# A nanobody against RecX

The target is RecX, a regulatory protein from Xanthomonas campestris pv. campestris. The site spans two helical stretches and neighboring loops, mixing acidic side chains with arginines and hydrophobic residues.

Target sequence: MSEQAPAPKRGRRFKEQTPVQRALGLLVRREHSKKELNRKLQARGIEPEAAQAAVERLAGEGWQDDVRFAASVVRNRASSGYGPLHIRAELGTHGLDSDAVSAAMATFEGDWTENALDLIRRRFGEDGPVDLAQRRKAADLLARRGFDGNSIRLATRFDLED

Starting nanobody: EVQLVESGGGLVQPGGSLRLSCAASGFRFALWSMSWVRQAPGKGLEWIGRIYVTGSTKYNPSLESLVTISRDNSKNTLYLQMNSLRAEDTATYYCARHRSSSSSDTVDGADYWGQGTTVTVSS

Here is the predicted structure of the unmutated complex.
């Protein structure tokens, strides 16, 4: 049968991407977990087995790496005002085991209390919360962001006499 | 207004020790991490170390064995203890307040600086 009908739309769309090519395009933009890549590929209609095979191939070739992904999440969330409890929980949703989560958390090179203080200063000013109502709001914010009790106490001035 | 005043500099012989002080005023000292930085003649700024609100410290790896940073929040004072001084430690020493918005251990996170105190190590 000759190609009498107009050729399928040429250019980038006509070069239909394989599952590996689609996954690689995502990884070029940022790190992804295996679970996240599988989910995104399947959301585009790729069969589960084909998605998994593509993800495993890219992991075997070093393009995808759950350890690198986890470290990138720690960096990005810490700089965005999230505490260690939030980050551990987020990493868990990606199917990382506790050893992988702990290893990723160990890549954090700062101080969680300092990050909590930074968030409070941005929200409430350099002097921090000025009354009890503001201190309660600050503590609630830090708790929602996943900071631990020691960081919350220090960042909201409850235990600053030390 | 934020003020940081370094003191304790002077002439010291090689192998000697020296303790620098930084008196802070105009802000809630206990709520801020602080750094020591130095500048040798003709050289750029060199970060020495940072002390966090918790009292924990982080040092420039090349200086870690020679320096100790401490703070006394009741006196609003930051300290730098230096040991085994050599001629290459000749510099102006500054204390600096960190903005806390940076996770960097470099000088680019500081928002206020003192005038500095000069240490000369000479035989």
């Amino acid at each position: 049968m000759s190609e009498q009908a107009p050729a399928p739309k040429r250019g980038r769309r006509f070069k239909e991407q394989t599952p590996v090519q689609r996954a690689l395009g995502l990884l070029v933009r940022r790190e992804h977990s295996k679970k996240e890549l599988n989910r995104k590929l399947q959301a585009r209609g790729i069969e589960p087995e084909a998605a998994q095979a593509a993800v495993e191939r890219l992991a075997g070739e070093g393009w995808q790496d759950d350890v690198r992904f986890a470290a990138s999440v720690v960096r990005n969330r810490a700089s965005s005002g999230y505490g260690p409890l939030h980050i551990r929980a987020e990493l868990g949703t990606h199917g990382l085991d506790s050893d992988a989560v702990s290893a990723a958390m160990a890549t954090f090179e700062g101080d969680w209390t300092e990050n909590a203080l930074d968030l409070i200063r941005r929200r409430f000013g350099e002097d921090g919360p000025v009354d009890l109502a503001q201190r309660r709001k600050a503590a609630d914010l830090l708790a929602r962001r996943g900071f631990d009790g020691n960081s919350i106490r220090l960042a909201t001035r409850f235990d600053l006499e030390d | 207004e934020v003020q940081l005043v370094e003191s304790g500099g002077g002439l010291v012989q090689p192998g000697g020790s020296l303790r620098l002080s930084c008196a802070a005023s105009g802000f809630r000292f206990a709520l801020w991490s602080m750094s020591w930085v130095r500048q040798a003649p003709g050289k750029g700024l060199e970060w020495i170390g940072r002390i966090y609100v918790t009292g924990s410290t982080k040092y420039n790896p090349s200086l870690e064995s020679l320096v100790t940073i401490s703070r006394d929040n009741s006196k609003n004072t930051l300290y730098l203890q230096m040991n085994s001084l050599r001629a290459e430690d000749t510099a102006t020493y500054y204390c600096a307040r960190h903005r806390s918005s940076s996770s960097s251990d470099t000088v680019d996170g500081a928002d206020y600086w003192g005038q500095g105190t000069t240490v000369t190590v000479s035989s």

Every structure and binding verdict here comes from computation, not experiment. Numbering runs sequentially along each chain, without an antibody scheme. Mutated residues always belong to the binder, and their contact partners to the target. Each round mutates the incumbent, the best design so far.

## CDR2, CDR3 and the acidic patch

Q: Round 1 makes S56R in CDR2 and S101G, S103H and D105N in CDR3. S56 grazes target D111, the S101 backbone hydrogen-bonds to D118, and the others lack steady contacts. What is the predicted effect on binding?

A: Improvement, and a large one, making this the incumbent. R56 forms a salt bridge with target D111. H103 rests against G110 and D111, hydrogen-bonding to N115 and the D111 backbone. G101 makes only light contact, and N105 nothing steady. Charge pairing and new hydrogen bonds probably share the credit.

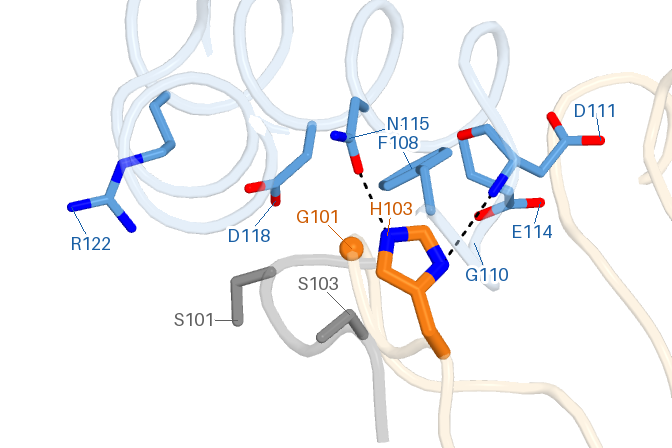
S103H and S101G near target D111, N115 and D118, with old side chains gray, new ones orange and target residues blue. Dashes in these pictures mark polar contacts in a single prediction; a bond that most other predictions lack is treated as absent in the text.

Q: Round 2 makes H98G, H103Y and G109A in CDR3. Only H103 has steady contacts, with target G110, D111 and N115. Does predicted binding drop?

A: Yes, it drops. Y103 lies against target S79 and N115 without histidine's hydrogen bonds, perhaps because the larger ring fits differently.

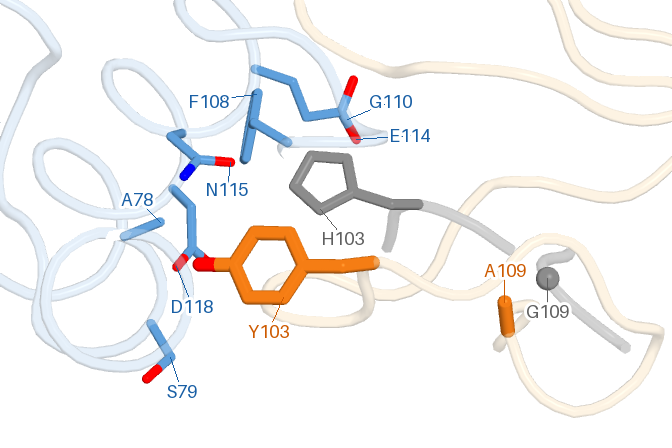
H103Y and G109A near target S79, G110 and N115.

Q: Round 3 makes R28W, Y52A, R56Y and G101R. In CDR1, R28 bonds to the target's D127 backbone. Y52 touches D111 and E114, R56 pairs with D111, and G101 skims the adjoining helix. Would this variant be expected to lose grip?

A: Yes, its grip would loosen greatly. No reliable pose emerges, so contacts cannot explain why.

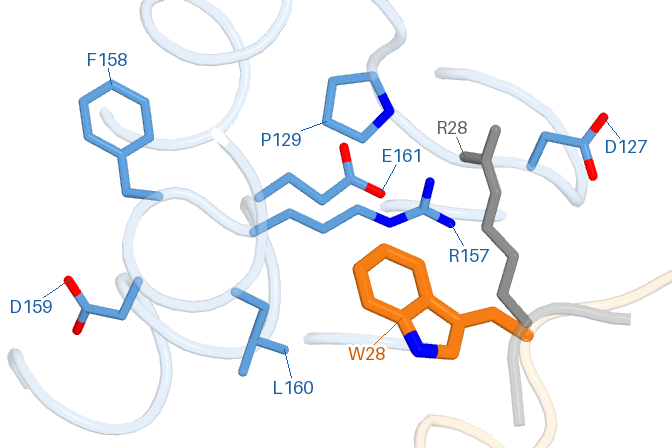
R28W near target D127, F158 and D159.

Q: Round 4 makes R50H, Y52K, S100Q and G101H. R50 pairs with target E114, Y52 touches D111 and E114, S100 bonds to D118 and R121, and G101 skims the helix. Is the prediction better, worse or a tie?

A: Worse, by far. The binder cannot be placed confidently, and no single mutation can be blamed.

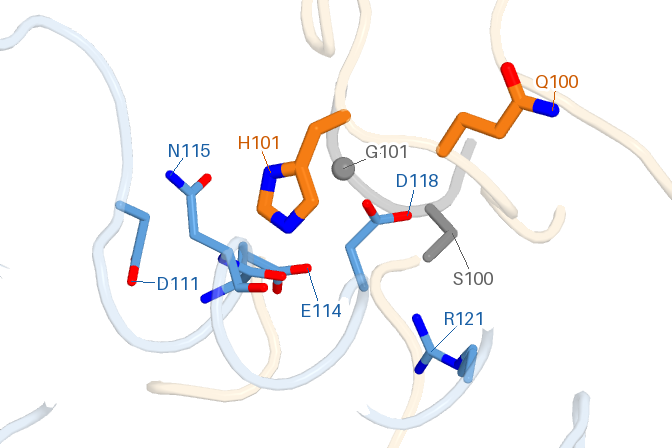
G101H and S100Q near target E114, D118 and R121.

Q: Round 5 makes R28I, A30Y, R50W and H103R. R28 bonds to target D127, A30 grazes R157, R50 pairs with E114, and H103 bonds to D111 and N115. Which word describes the modelled consequence?

A: Decline, a steep one. Removing several polar contacts may be responsible, but the pose is too uncertain to tell.

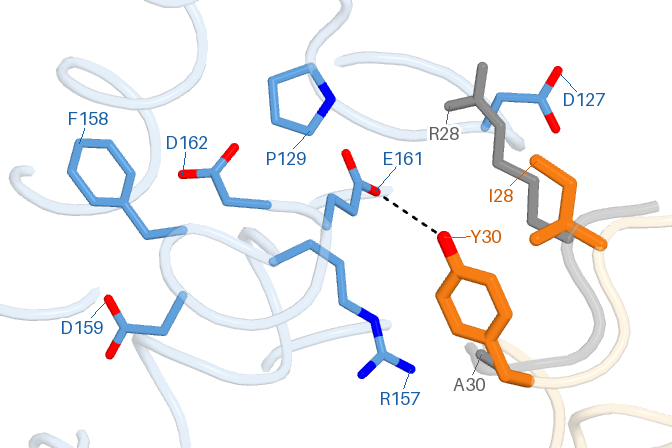
R28I and A30Y near target D127 and R157.

Q: Round 6 makes R28N, Y52R, T54L and H103N. R28 bonds to target D127, Y52 touches D111 and E114, T54 touches T113, and H103 bonds to D111 and N115. Does computed binding fall?

A: Yes, it falls. N28 meets target F158, R52 pairs with E114, and L54 reaches L154. However, N103 only touches G110, and binder R56 loses its salt bridge. These losses seem to outweigh the gains.

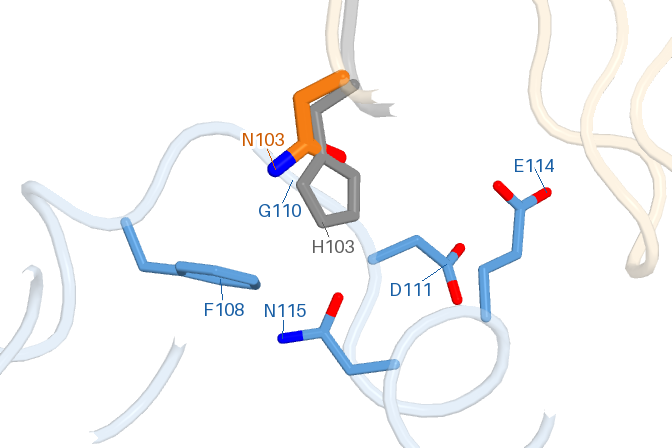
H103N near target G110, D111 and N115.

Q: Round 7 makes R56S, G101S and H103S, restoring the starting serines. R56 pairs with target D111, G101 skims the helix, and H103 bonds to D111 and N115. Would the modelled grip loosen?

A: Yes, greatly. S56 hydrogen-bonds to target D111 and S101 to N115 and D118, while S103 touches E109. Since D105N remains, the round 1 gain appears to depend on the other three mutations as a group.

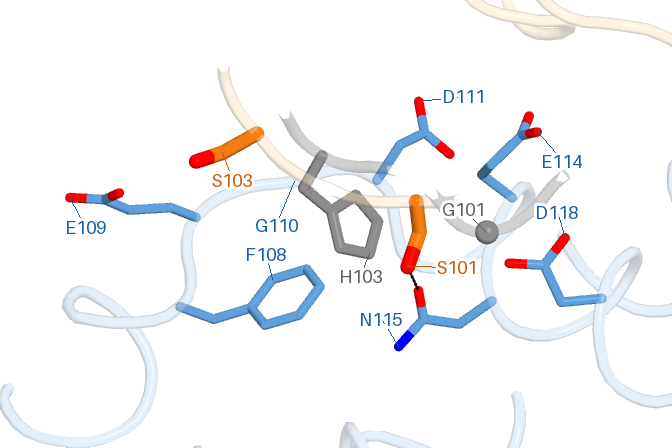
H103S and G101S near target E109, N115 and D118.

## CDR1, CDR2 and the leucine patch

Q: Round 8 makes V53S, T54Y and S100K. V53 rests on target L117, T54 touches T113, and S100 bonds to D118 and R121. Which tag fits the prediction: better, worse or tie?

A: Worse, by a wide margin, with no dependable pose. Lost hydrophobic packing or added bulk could contribute.

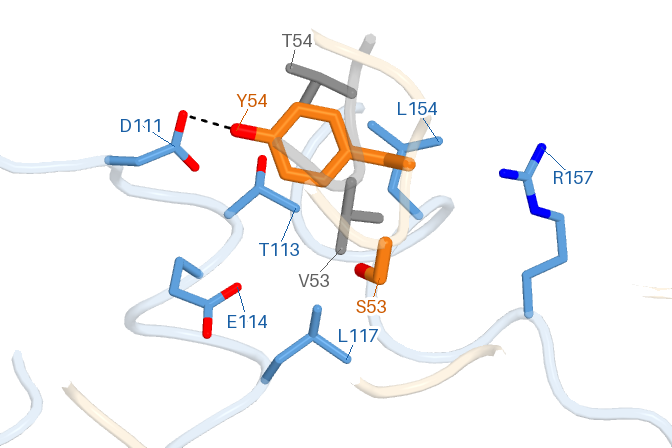
T54Y and V53S near target T113, L117 and L154.

Q: Round 9 makes L31Q, H103K and D111G. L31 touches target L117 and F158, and its backbone bonds to R121. H103 bonds to target D111 and N115, while the binder's own D111 has no steady partner. What change is predicted?

A: None to speak of, so the incumbent stays. Q31 adds hydrogen bonds to the target backbone at L154 and R157. K103 merely grazes S79, and binder R56 loses its bridge. Gains in CDR1 may offset losses elsewhere.

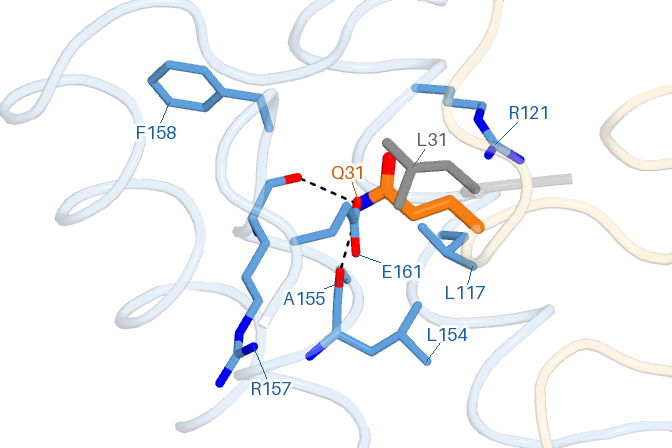
L31Q near target L117, L154 and R157.

Q: Round 10 makes A30S, T54D and K58N. A30 grazes target R157, T54 touches T113, and K58 grazes E109. Does predicted binding drop?

A: No, it climbs, and this becomes the incumbent. The S30 backbone bonds to target R157, D54 lies against L154, and N58 has no steady contact. The new bond may help, though no mutation is tested alone.

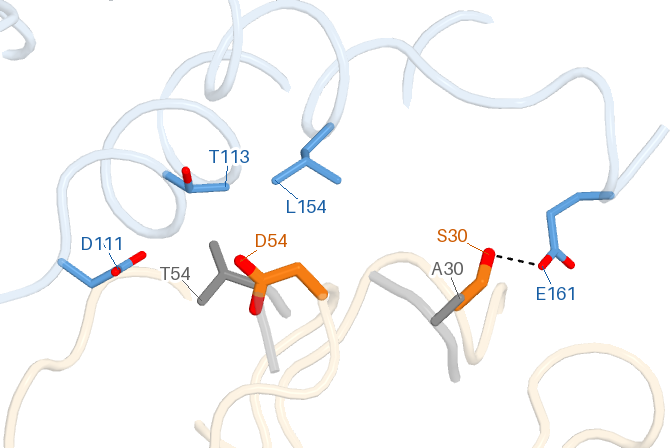
T54D and A30S near target T113 and L154.

Q: Round 11 makes D54N, R56K and D111G. D54 touches target L154, R56 pairs with target D111, and binder D111 lacks a steady partner. Would the variant be expected to lose grip?

A: No, its grip stays about the same, and the incumbent remains. K56 keeps the salt bridge, suggesting that either positive side chain serves. N54 only brushes target L154, and binder S30 loses its backbone bond.

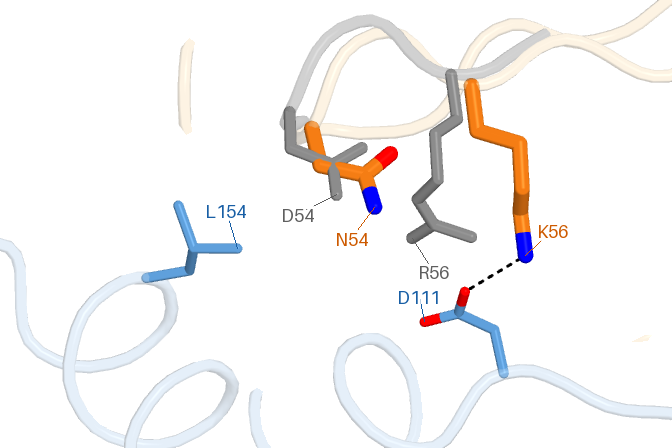
R56K and D54N near target D111 and L154.

Q: Round 12 makes S30Y, W32D and R50N. S30 bonds to target R157, W32 lies against R121 and E126, and R50 pairs with E114. Is modelled binding better, worse or tied?

A: Much worse, with no trustworthy pose. Swapping a broad ring for a negative charge beside target E126 is one possible cause.

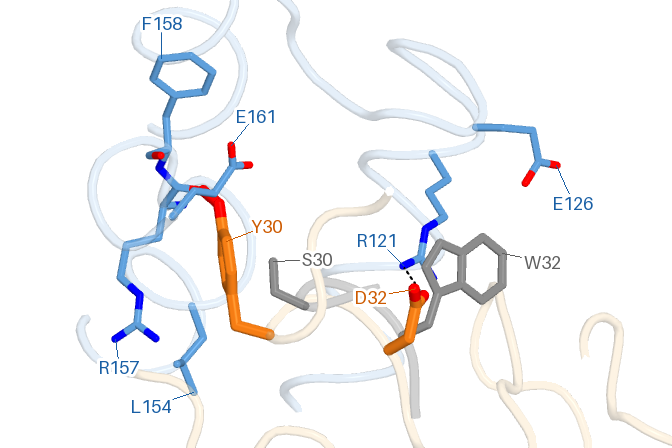
S30Y and W32D near target R121, E126 and R157.

## The target loops flanking the site

Q: Round 13 makes H98G, H103G, A110L and D111G in CDR3. Only H103 has steady contacts, touching target F108 and G110 and bonding to D111 and N115. What word sums up the predicted effect?

A: Decline, a large one. G103 just brushes target E109, and binder R50 loses its bridge. Glycine cannot replace histidine's side-chain contacts, and the added glycines may make the loop too flexible.

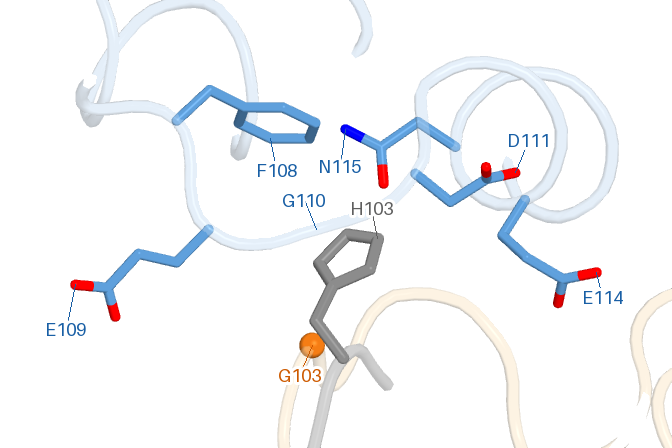
H103G near target E109, D111 and N115.

Q: Round 14 makes S30F, Y52F and R56T. S30 bonds to target R157, Y52 touches D111 and E114, and R56 pairs with D111. Does computed binding drop?

A: No, it holds roughly steady, and the incumbent stays. F30 keeps the backbone bond and lies against target R157, D159 and L160, possibly compensating for T56 losing contact. F52 preserves tyrosine's packing, so the hydroxyl looks dispensable.

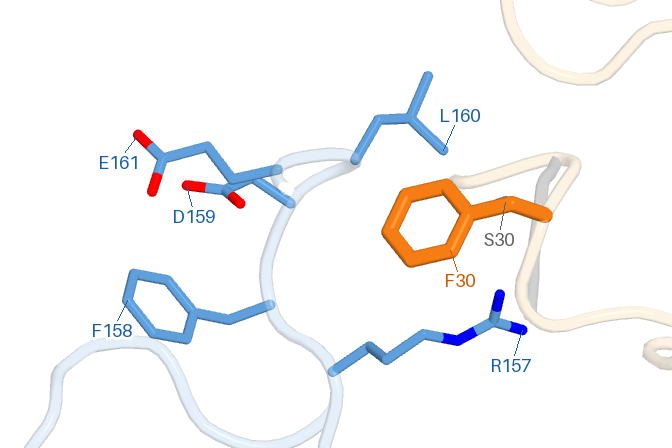
S30F near target R157, D159 and L160.

Q: Round 15 makes S30F, Y52F, D54S and H103D. S30 bonds to target R157, Y52 touches D111 and E114, D54 touches L154, and H103 bonds to D111 and N115. Would the predicted grip loosen?

A: Yes, sharply, and the pose shifts. F30 touches only target L160, S54 bonds to D111, and D103 has no steady contact. The acidic patch plausibly repels aspartate at binder position 103.

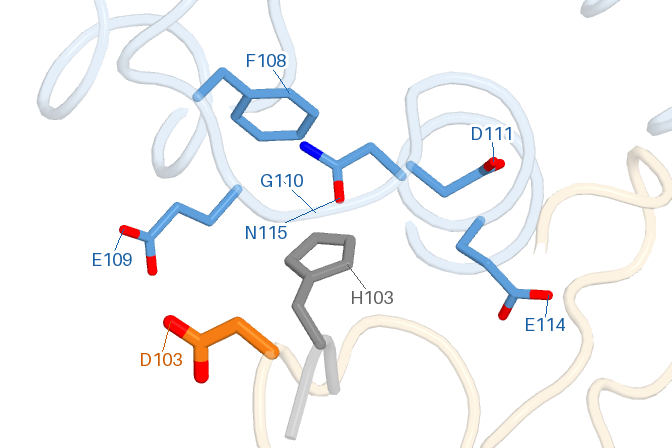
H103D near target E109, D111 and E114.

Q: Round 16 makes S30K, L31M and S33N in CDR1. S30 bonds to target R157, L31 touches L117 and bonds to R121, and S33 bonds to E114. Is the prediction better, worse or a tie?

A: Better, giving a new incumbent. K30 adds packing and a hydrogen bond at target R157. M31 keeps the R121 bond and settles against A155, R157 and F158, while N33 still bonds to E114. Long, flexible side chains may fit this loop more closely, even as binder R50 loses its bridge.

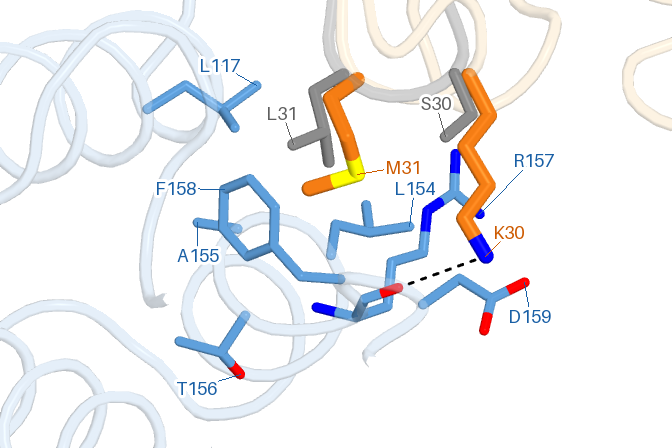
L31M and S30K near target A155, R157 and F158.

Q: Round 17 makes K30M, N33S, R56S and H103N. K30 bonds to target R157, N33 to E114, and H103 to D111 and N115, while R56 pairs with D111. What is the modelled consequence?

A: Decline. M30 touches target R157 and D159, and S33 keeps the E114 bond. S56 loses contact and N103 touches only G110, so weaker anchoring at the acidic patch is a likely cause.

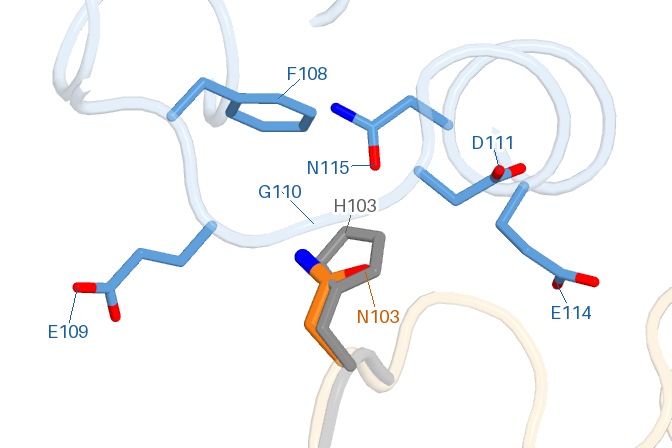
H103N near target G110, D111 and N115.

Q: Round 18 makes K30F, M31L, R56T and H103D. K30 and M31 lie against the loop around target R157, R56 pairs with D111, and H103 bonds to D111 and N115. Does predicted binding drop?

A: Yes, steeply, leaving no reliable pose. Charge repulsion at binder position 103 would fit round 15, but remains an inference.

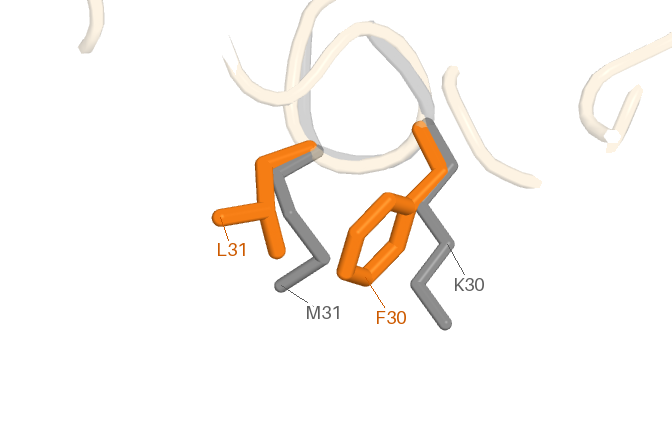
M31L and K30F, with the old binder laid onto the new pose and no target residue close enough to draw.

## The whole interface

The best design is the round 16 incumbent, which accumulates rounds 1, 10 and 16 and is predicted to bind far better than the start.

Final nanobody: EVQLVESGGGLVQPGGSLRLSCAASGFRFKMWNMSWVRQAPGKGLEWIGRIYVDGRTNYNPSLESLVTISRDNSKNTLYLQMNSLRAEDTATYYCARHRSGSHSNTVDGADYWGQGTTVTVSS

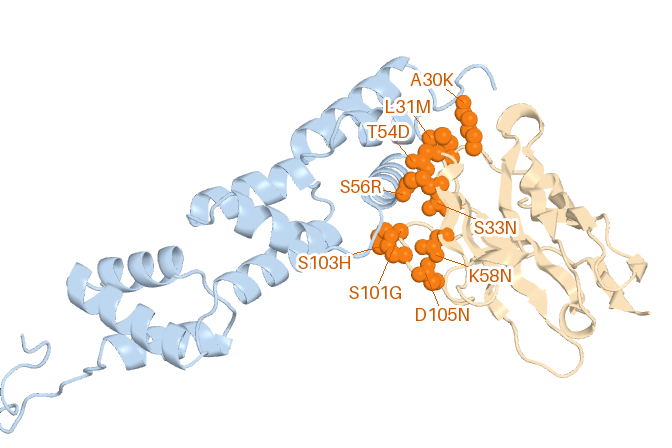
The final complex, with the target pale blue, the binder pale orange and side chains that differ from the start as orange spheres.

At the acidic patch, the predictions favor histidine at binder position 103, bonding to target D111 and N115, and arginine or lysine at 56. Variants that give up these contacts tie at best, and then only alongside new CDR1 contacts. Small binder residues S100 and G101 supply hydrogen bonds along the helix.

In CDR1, the favored combination is K30 and M31 against the target's R157 loop, W32 against R121 and E126, and a small polar residue at 33 for target E114. The best design also keeps an aromatic ring at 52, V53 on target L117, R28 bonded to target D127, and R97 paired with target E126.

The predictions disfavor combinations that put aspartate at binder position 103 or 32, bulk at 100 or 101, or a nonaromatic residue at 52. Variants replacing binder R50 also fare badly, although its salt bridge is absent from the best design. All these mutations come in groups, so advice about any single position is tentative.